Substitutions in a minibinder for UPF0102 protein COV76_07635

The target is the bacterial UPF0102 protein COV76_07635.

Target sequence: MTGSRSALGRRGEEAAARFLTRSGYRILERNVRVGRGEVDLIARQGGFICFVEVKSAPVGAAVPPEEHLSAGKRRQLVQLAARWLAARGLSEAPVRFDVAAVTLAEDQPPAVRLIPGAFDADGD

Starting binder sequence: MKYFFVKGKIKNSKKEDWGLLIIDDDVEAKPPFLANLYSSLKIEEVIELKGMDINEAIKKVKKLAK

Computed backbone of the complex, before any changes:
């Protein structure tokens, strides 16, 4: 359940990292755990420190918006962000929380659907 | 990279979803490709964000989603 990543999940995270990097994100860290929180990517983009959750799905299995992130996951990410920033003296930095939904298939090019600022720092 | 605003209604729901679609330059975003990507989403809008960098694209999609 916790801590184990599937091959689909790993390929999705790699695709997200590559597509975001090619788009101008600068990846700072990957697969970060702080306390009970976990985030797939931490990056800089457009003056923000972005905490990016990656959702991987095969073609035909799209993820509805309600299932992007639960309220509990959003709160964990906000707490993770606060701790990660404080440890680095970055508590004043502008932050953004993004979701990257990655679609993978054998016979189709990969695609990333980015939801920038999917929720705010209130976690709500 | 190519950027598109994508918005649609979730099948079997009254809720909507949107996002900034990012694909490789040599990929064509034709209806069959989009239908395969978003089989649970009835796509209602697709707008190519030609000539924009990622900063411009993010700002644009946030405006379009409102």
């Amino acid at each position: 359940m916790t801590g184990s990543r599937s091959a689909l999940g790993r390929r999705g995270e790699e695709a997200a990292a590559r597509f975001l990097t090619r788009s101008g994100y600068r990846i700072l860290e990957r697969n970060v755990r702080v306390g009970r929180g976990e985030v797939d990517l931490i990056a800089r983009q457009g003056g923000f420190i972005c905490f990016v959750e990656v959702k991987s799905a095969p073609v035909g299995a799209a993820v509805p918006p309600e299932e992007h992130l639960s309220a509990g996951k959003r709160r964990q990410l906000v707490q993770l962000a606060a701790r990660w920033l404080a440890a680095r003296g970055l508590s004043e930095a502008p932050v953004r929380f993004d979701v990257a939904a990655v679609t993978l298939a054998e016979d189709q090019p990969p695609a990333v659907r980015l939801i920038p600022g999917a929720f705010d720092a209130d976690g709500d | 990279m190519k950027y598109f605003f994508v918005k649609g209604k979730i099948k079997n729901s009254k809720k909507e979803d949107w996002g900034l679609l990012i694909i490789d330059d040599d990929v064509e975003a034709k209806p069959p490709f989009l239908a395969n990507l978003y089989s649970s989403l009835k796509i209602e809008e697709v707008i190519e964000l030609k000539g924009m960098d990622i900063n411009e694209a993010i700002k644009k999609v946030k405006k379009l989603a409102k």

Every structure and binding effect described here is predicted by computation, not measured.

Q: Is predicted binding preserved when the binder carries L21W and S40F?

A: No, it is reduced, so the starting sequence remains the working design. On the binder's second strand, W21 presses against target A111, V112 and R113, which leucine only grazed. Loop residue 40 meets target A62 either way. Binder I23 loses target A111 and binder Y38 loses target R113, so the added bulk may displace its neighbours.

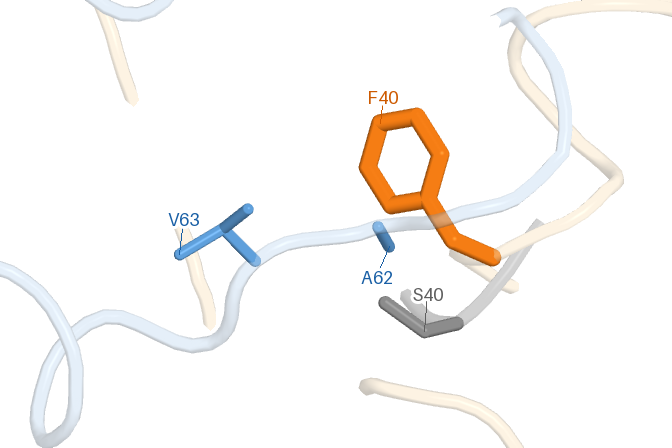
Binder S40F beside target A62 and V63, with the old side chain gray, the new one orange and target residues blue. These views use one predicted model apiece and draw its polar contacts as dashes; only those that persist from model to model count as bonds in the text.

Q: If L37V were adopted in the binder's first helix, would it be worth keeping?

A: Yes, predicted binding improves, and this candidate becomes the working design. Leucine lay against target T103 and A111, while the shorter valine keeps only A111 in this model. Binder I22 gains side-chain contact with target L114 and binder I54 reaches target Q45, though binder W18 loses target R113 and P116. A smaller hydrophobic residue may let the surrounding surfaces settle together better.

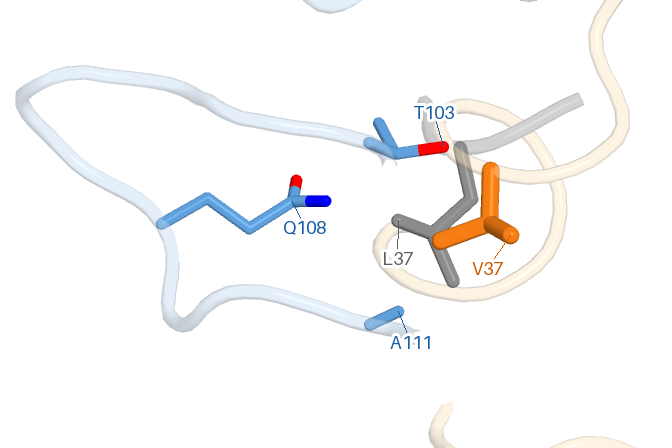
Binder L37V with target T103, Q108 and A111.

Q: What do I23M and N55I do to the predicted strength of the complex?

A: They weaken it greatly and are discarded. On the second strand, I23 rested on target A111, whereas methionine only brushes target F19. In the second helix, N55 formed a hydrogen bond with target Q45, which isoleucine's side chain cannot do, and I55 lies against target G46 instead. Either loss could be responsible.

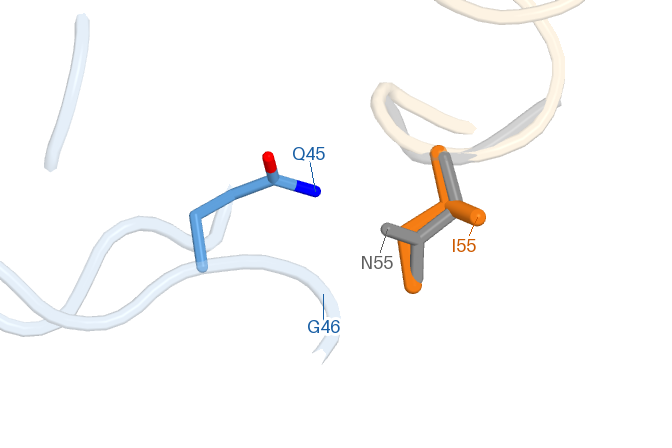
Binder N55I with target Q45 and G46.

Q: Is predicted binding preserved in the variant with D24E and Y38F?

A: It is preserved and improved, and both join L37V in the working design. These loop residues keep their partners: the acid at 24 forms salt bridges with target R18 and R22 and touches target F19, while the ring at 38 lies against target R113. Binder W18 regains target R113 and P116, and binder I22 fits against target V112. Glutamate's longer reach or the missing hydroxyl may ease the fit, but their effects cannot be separated.

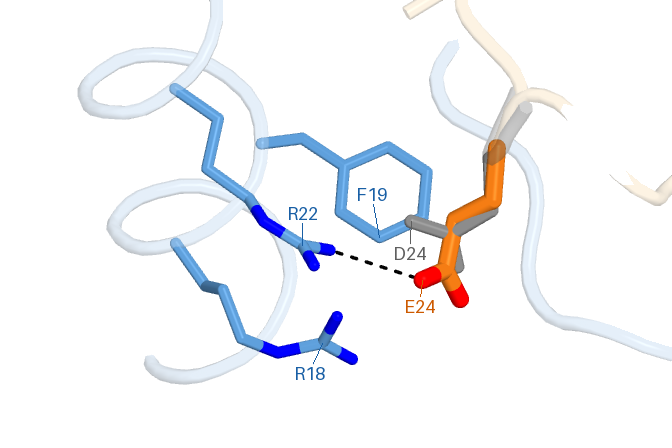
Binder D24E with target R18, F19 and R22.

Q: Would adopting L20W on the binder's second strand be worthwhile?

A: No, predicted binding declines sharply, and leucine stays. Both residues touch target L114 and share a backbone hydrogen bond with it. Tryptophan also reaches target P116, but binder W18 and K62 lose that proline. The large ring seems to crowd out existing contacts.

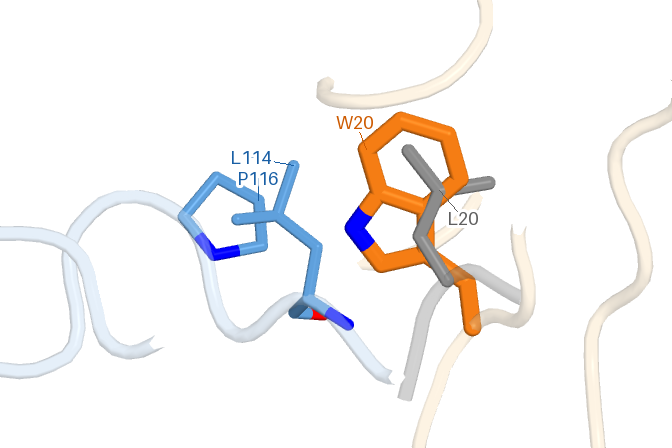
Binder L20W with target L114 and P116.

Q: What do F33H and V37L, both in the first helix, do to the complex's predicted strength?

A: They weaken it, and neither is kept. F33 covered target Q108 and A111, while the more polar histidine only skims Q108. In the working design V37 touches target T103 and A111; leucine keeps A111 and makes a backbone hydrogen bond to T103. Binder I22 and I23 lose hydrophobic contacts along the target's strand. This agrees with the earlier preference for valine, though histidine may contribute.

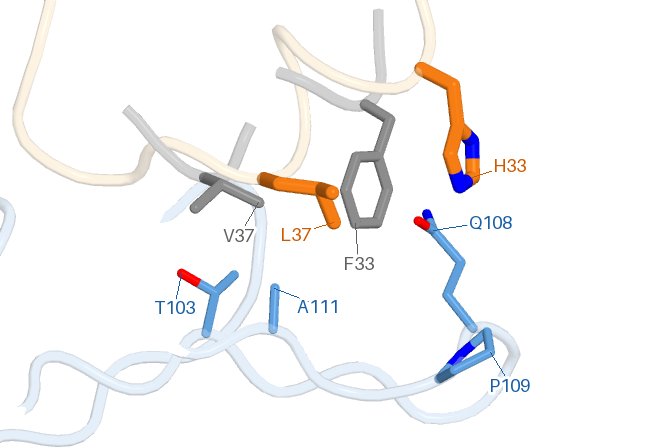
Binder V37L and F33H with target T103, Q108, P109 and A111.

Q: Is predicted binding preserved with Y3F and I10T on the binder's first strand?

A: Yes, it is essentially preserved, and the working design stands. Phenylalanine lacks the hydroxyl for tyrosine's hydrogen bond to target S23 but still rests against that serine. I10 only grazed target P65 and E67, and threonine makes no lasting contact. Both lost interactions appear dispensable.

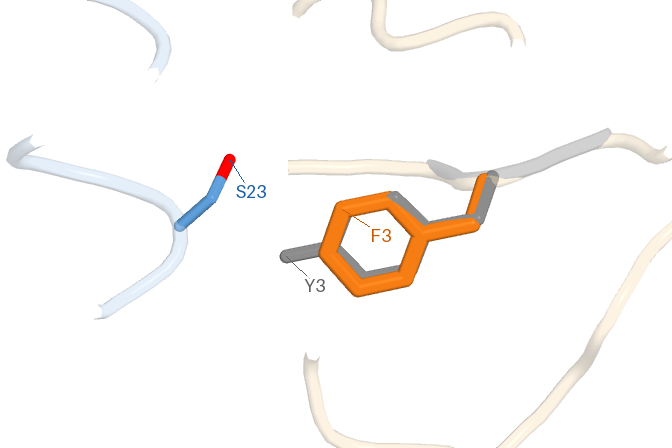
Binder Y3F with target S23.

Q: If I58T were adopted in the second helix, would it be worth keeping?

A: Not especially; predicted binding barely changes, so isoleucine stays. Both side chains touch target P116, and binder K62 gains a hydrogen bond to that proline's backbone. Threonine is branched like isoleucine and retains a methyl group, which may be enough here.

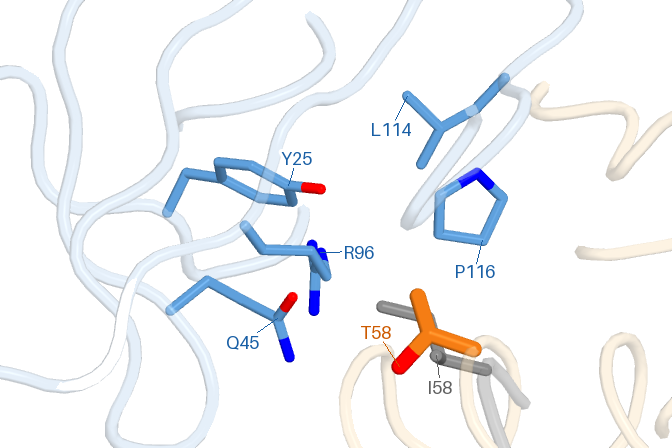
Binder I58T with target Y25, Q45, R96, L114 and P116.

Q: How do I10P and K15R affect the predicted strength of the complex?

A: They weaken it and are dropped. Proline sits more firmly against target P65 than isoleucine did, and neither lysine nor arginine at loop position 15 holds on to the target. Binder I22 loses side-chain contact with target V112, and binder F33 loses target A111. Proline lacks a backbone NH and might distort the first strand, though it is not tested alone.

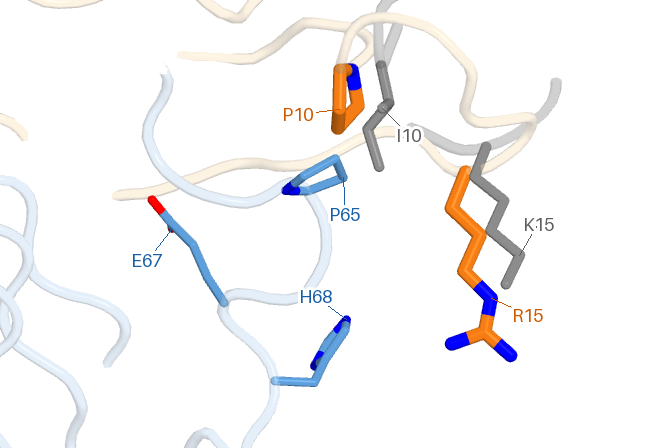
Binder I10P and K15R with target P65, E67 and H68.

Q: Does the variant with L21Y and I58N preserve predicted binding?

A: No, it is greatly reduced, and the working design is unchanged. L21 lightly touched target A111 and V112, whereas tyrosine leans on target R113. N58 still meets target P116, but binder W18 loses it, and the I22 and F33 contacts with target V112 and A111 fall away. A large ring at 21 has now accompanied a decline twice, which suggests crowding, although the polar asparagine could also be costly.

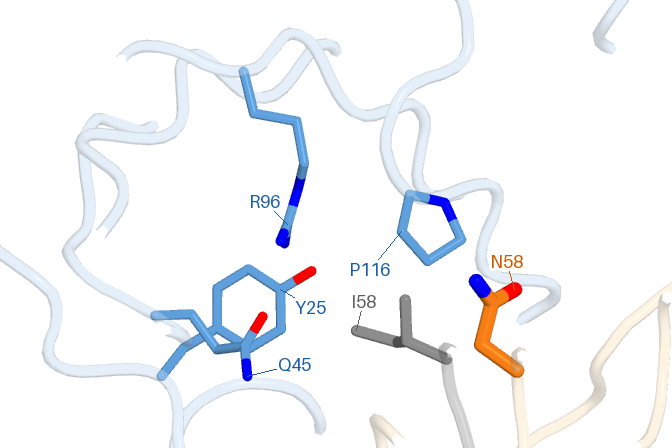
Binder I58N with target Y25, Q45, R96 and P116.

Q: Would K62F, in the second helix, be worth adopting?

A: Not especially; computed binding is about the same, and lysine stays. Both residues lie against target P116. Lysine's carbon chain apparently serves as well as a ring, and its charge seems unimportant to the interface.

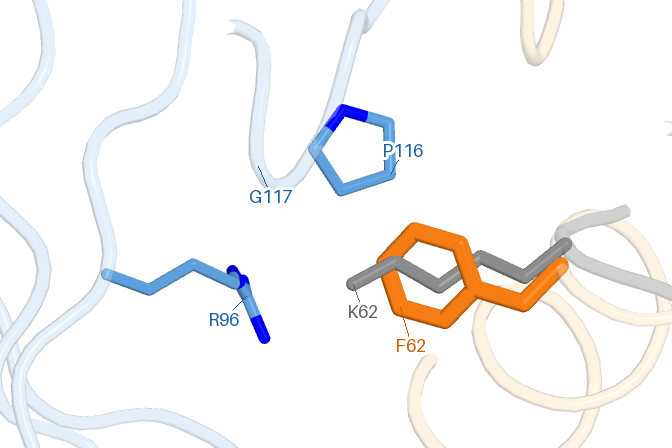
Binder K62F with target R96, P116 and G117.

Q: What does I22F on the second strand do to the complex's predicted strength?

A: It weakens it greatly and is rejected. Isoleucine nestles among target F19, V112 and L114, with a backbone hydrogen bond to V112. Phenylalanine keeps all this and adds target L20 and S23. However, binder Y3 loses its hydrogen bond to target S23, and binder I23 and F33 lose target A111. The ring is probably too large for the space and pushes neighbouring parts of the interface apart.

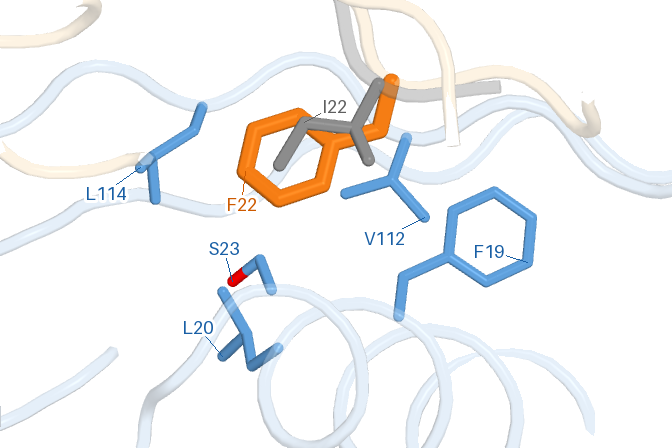
Binder I22F with target F19, L20, S23, V112 and L114.

Q: Is predicted binding preserved with E24L and F33L?

A: Yes, essentially, though neither is carried forward. L24 keeps target F19 but cannot form salt bridges with target R18 and R22. L33 only skims target Q108, P109 and A111, and binder V37 loses A111. The contacts do not explain why so little changes, but neither the acid nor the ring appears indispensable.

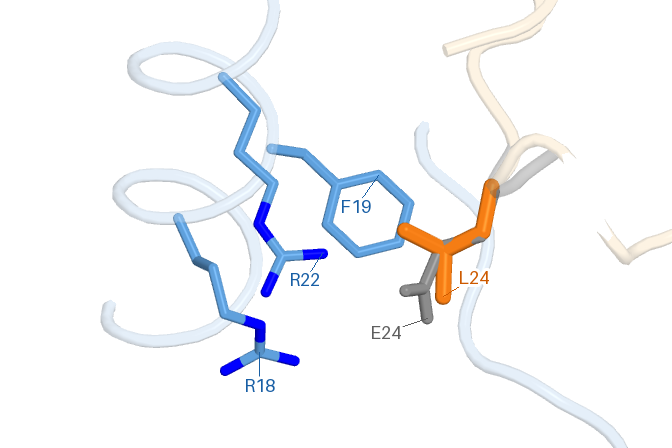
Binder E24L with target R18, F19 and R22.

Q: If I10W were adopted, would it be worth keeping?

A: No, predicted binding declines, so isoleucine remains. Tryptophan turns a glancing first-strand contact into a broad one with target V63, P64 and P65. Meanwhile binder I22 loses side-chain contact with target V112, and binder F33 loses target A111. Engaging this target loop may shift the binder away from more valuable contacts.

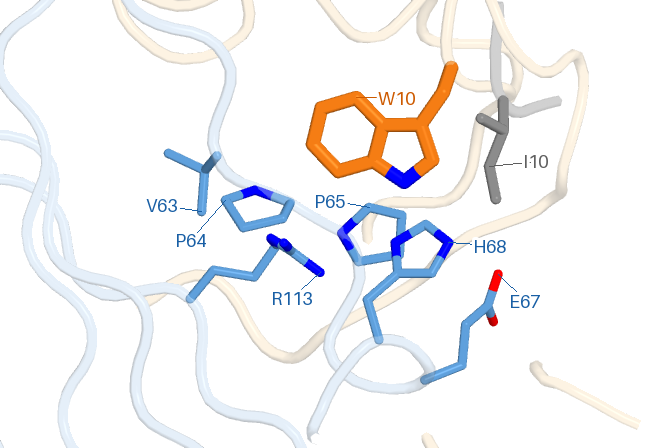
Binder I10W with target V63, P64, P65, E67, H68 and R113.

Q: What does E16K do to the predicted strength of the complex?

A: Nothing notable, and it is not kept. Neither side chain at this second-strand position makes lasting contact with the target, which probably explains why reversing the charge matters so little.

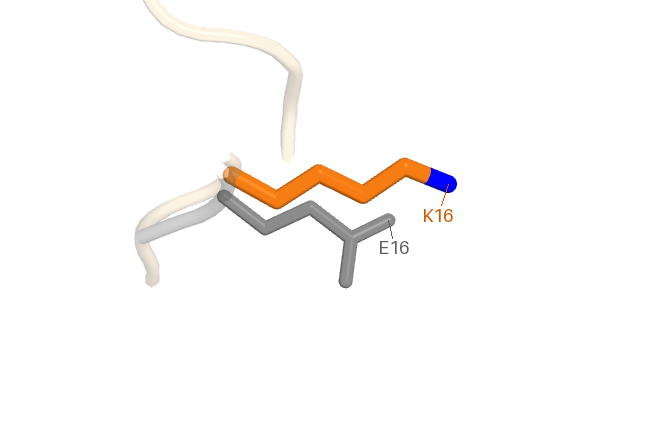
Binder E16K, with no target residue close enough to be drawn.

Q: Does predicted binding hold up with I10T and V61N?

A: No, it is reduced, and both are dropped. T10 again gives up a light contact. In the second helix, V61 grazed target P116, but asparagine does not, and binder W18 and K62 also lose that proline. Since I10T was tolerated alongside Y3F, V61N is the likelier cause, perhaps because a polar residue unsettles this hydrophobic cluster.

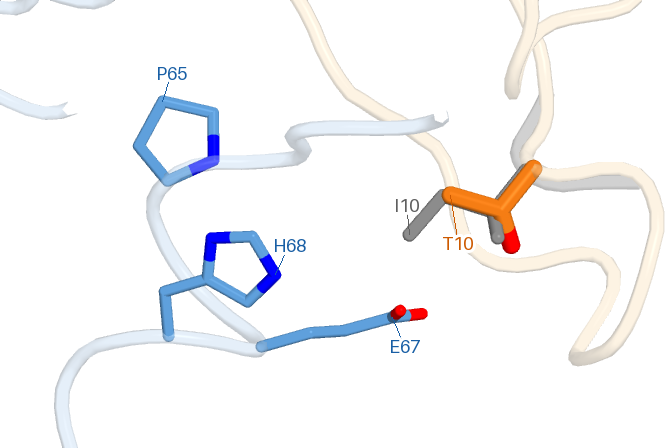
Binder I10T with target P65, E67 and H68.

Q: Would D17L and I23A, both on the second strand, be worth adopting?

A: No, predicted binding declines, and the working design stands. D17 touched target P65 and formed a salt bridge with target R113, despite the like charge of target E66 nearby. Leucine trades these for target P64. Alanine at 23 loses target A111 and only brushes target F19, while binder I22 loses side-chain contact with target V112 and L114. The missing charge and the smaller side chain are both plausible causes.

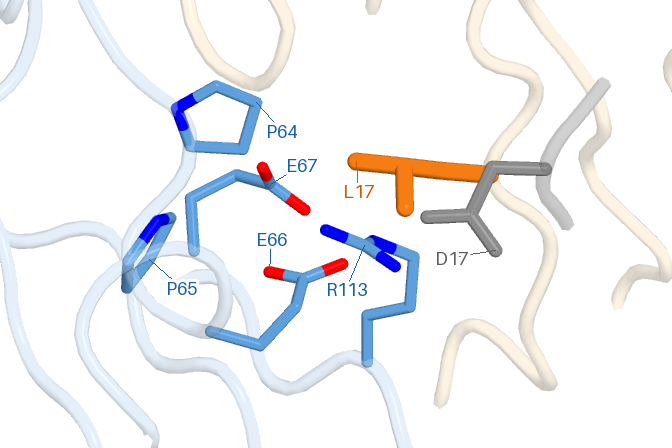
Binder D17L with target P64, P65, E66, E67 and R113.

The best design overall carries D24E, L37V and Y38F. It is predicted to bind far better than the starting design, and its interface is modelled with confidence.

Final binder sequence: MKYFFVKGKIKNSKKEDWGLLIIEDDVEAKPPFLANVFSSLKIEEVIELKGMDINEAIKKVKKLAK

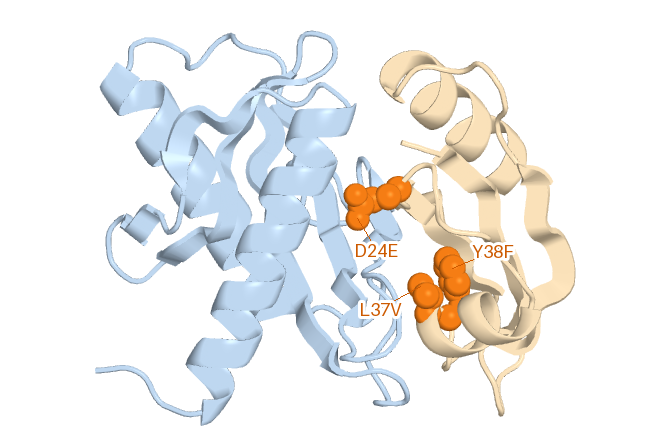
The whole final complex, with the target pale blue, the binder pale orange and side chains that differ from the start as orange spheres.

For this target, the predictions favor a binder strand running along target V112 to L114, held by backbone hydrogen bonds from binder W18, L20 and I22. They favor medium-sized aliphatic side chains at binder positions 20 to 23, and valine over leucine at 37, near target T103 and A111. Binder W18, I58, V61 and K62 gather around target P116, where threonine at 58 or phenylalanine at 62 is tolerated.

The favored design also has an acid at 17 and phenylalanine at 38 against target R113, and asparagine at 55 bonded to target Q45, though none is tested alone. Glutamate at 24 suits target R18 and R22, but its charge appears optional, as do the hydroxyl of binder Y3 and the charge at 16.

The predictions most clearly disfavor large rings at binder positions 20 and 22, and also tryptophan at 10, each of which adds local contacts while costing others. Evidence from paired substitutions also argues against rings at 21, replacing I23 and placing asparagine at 61.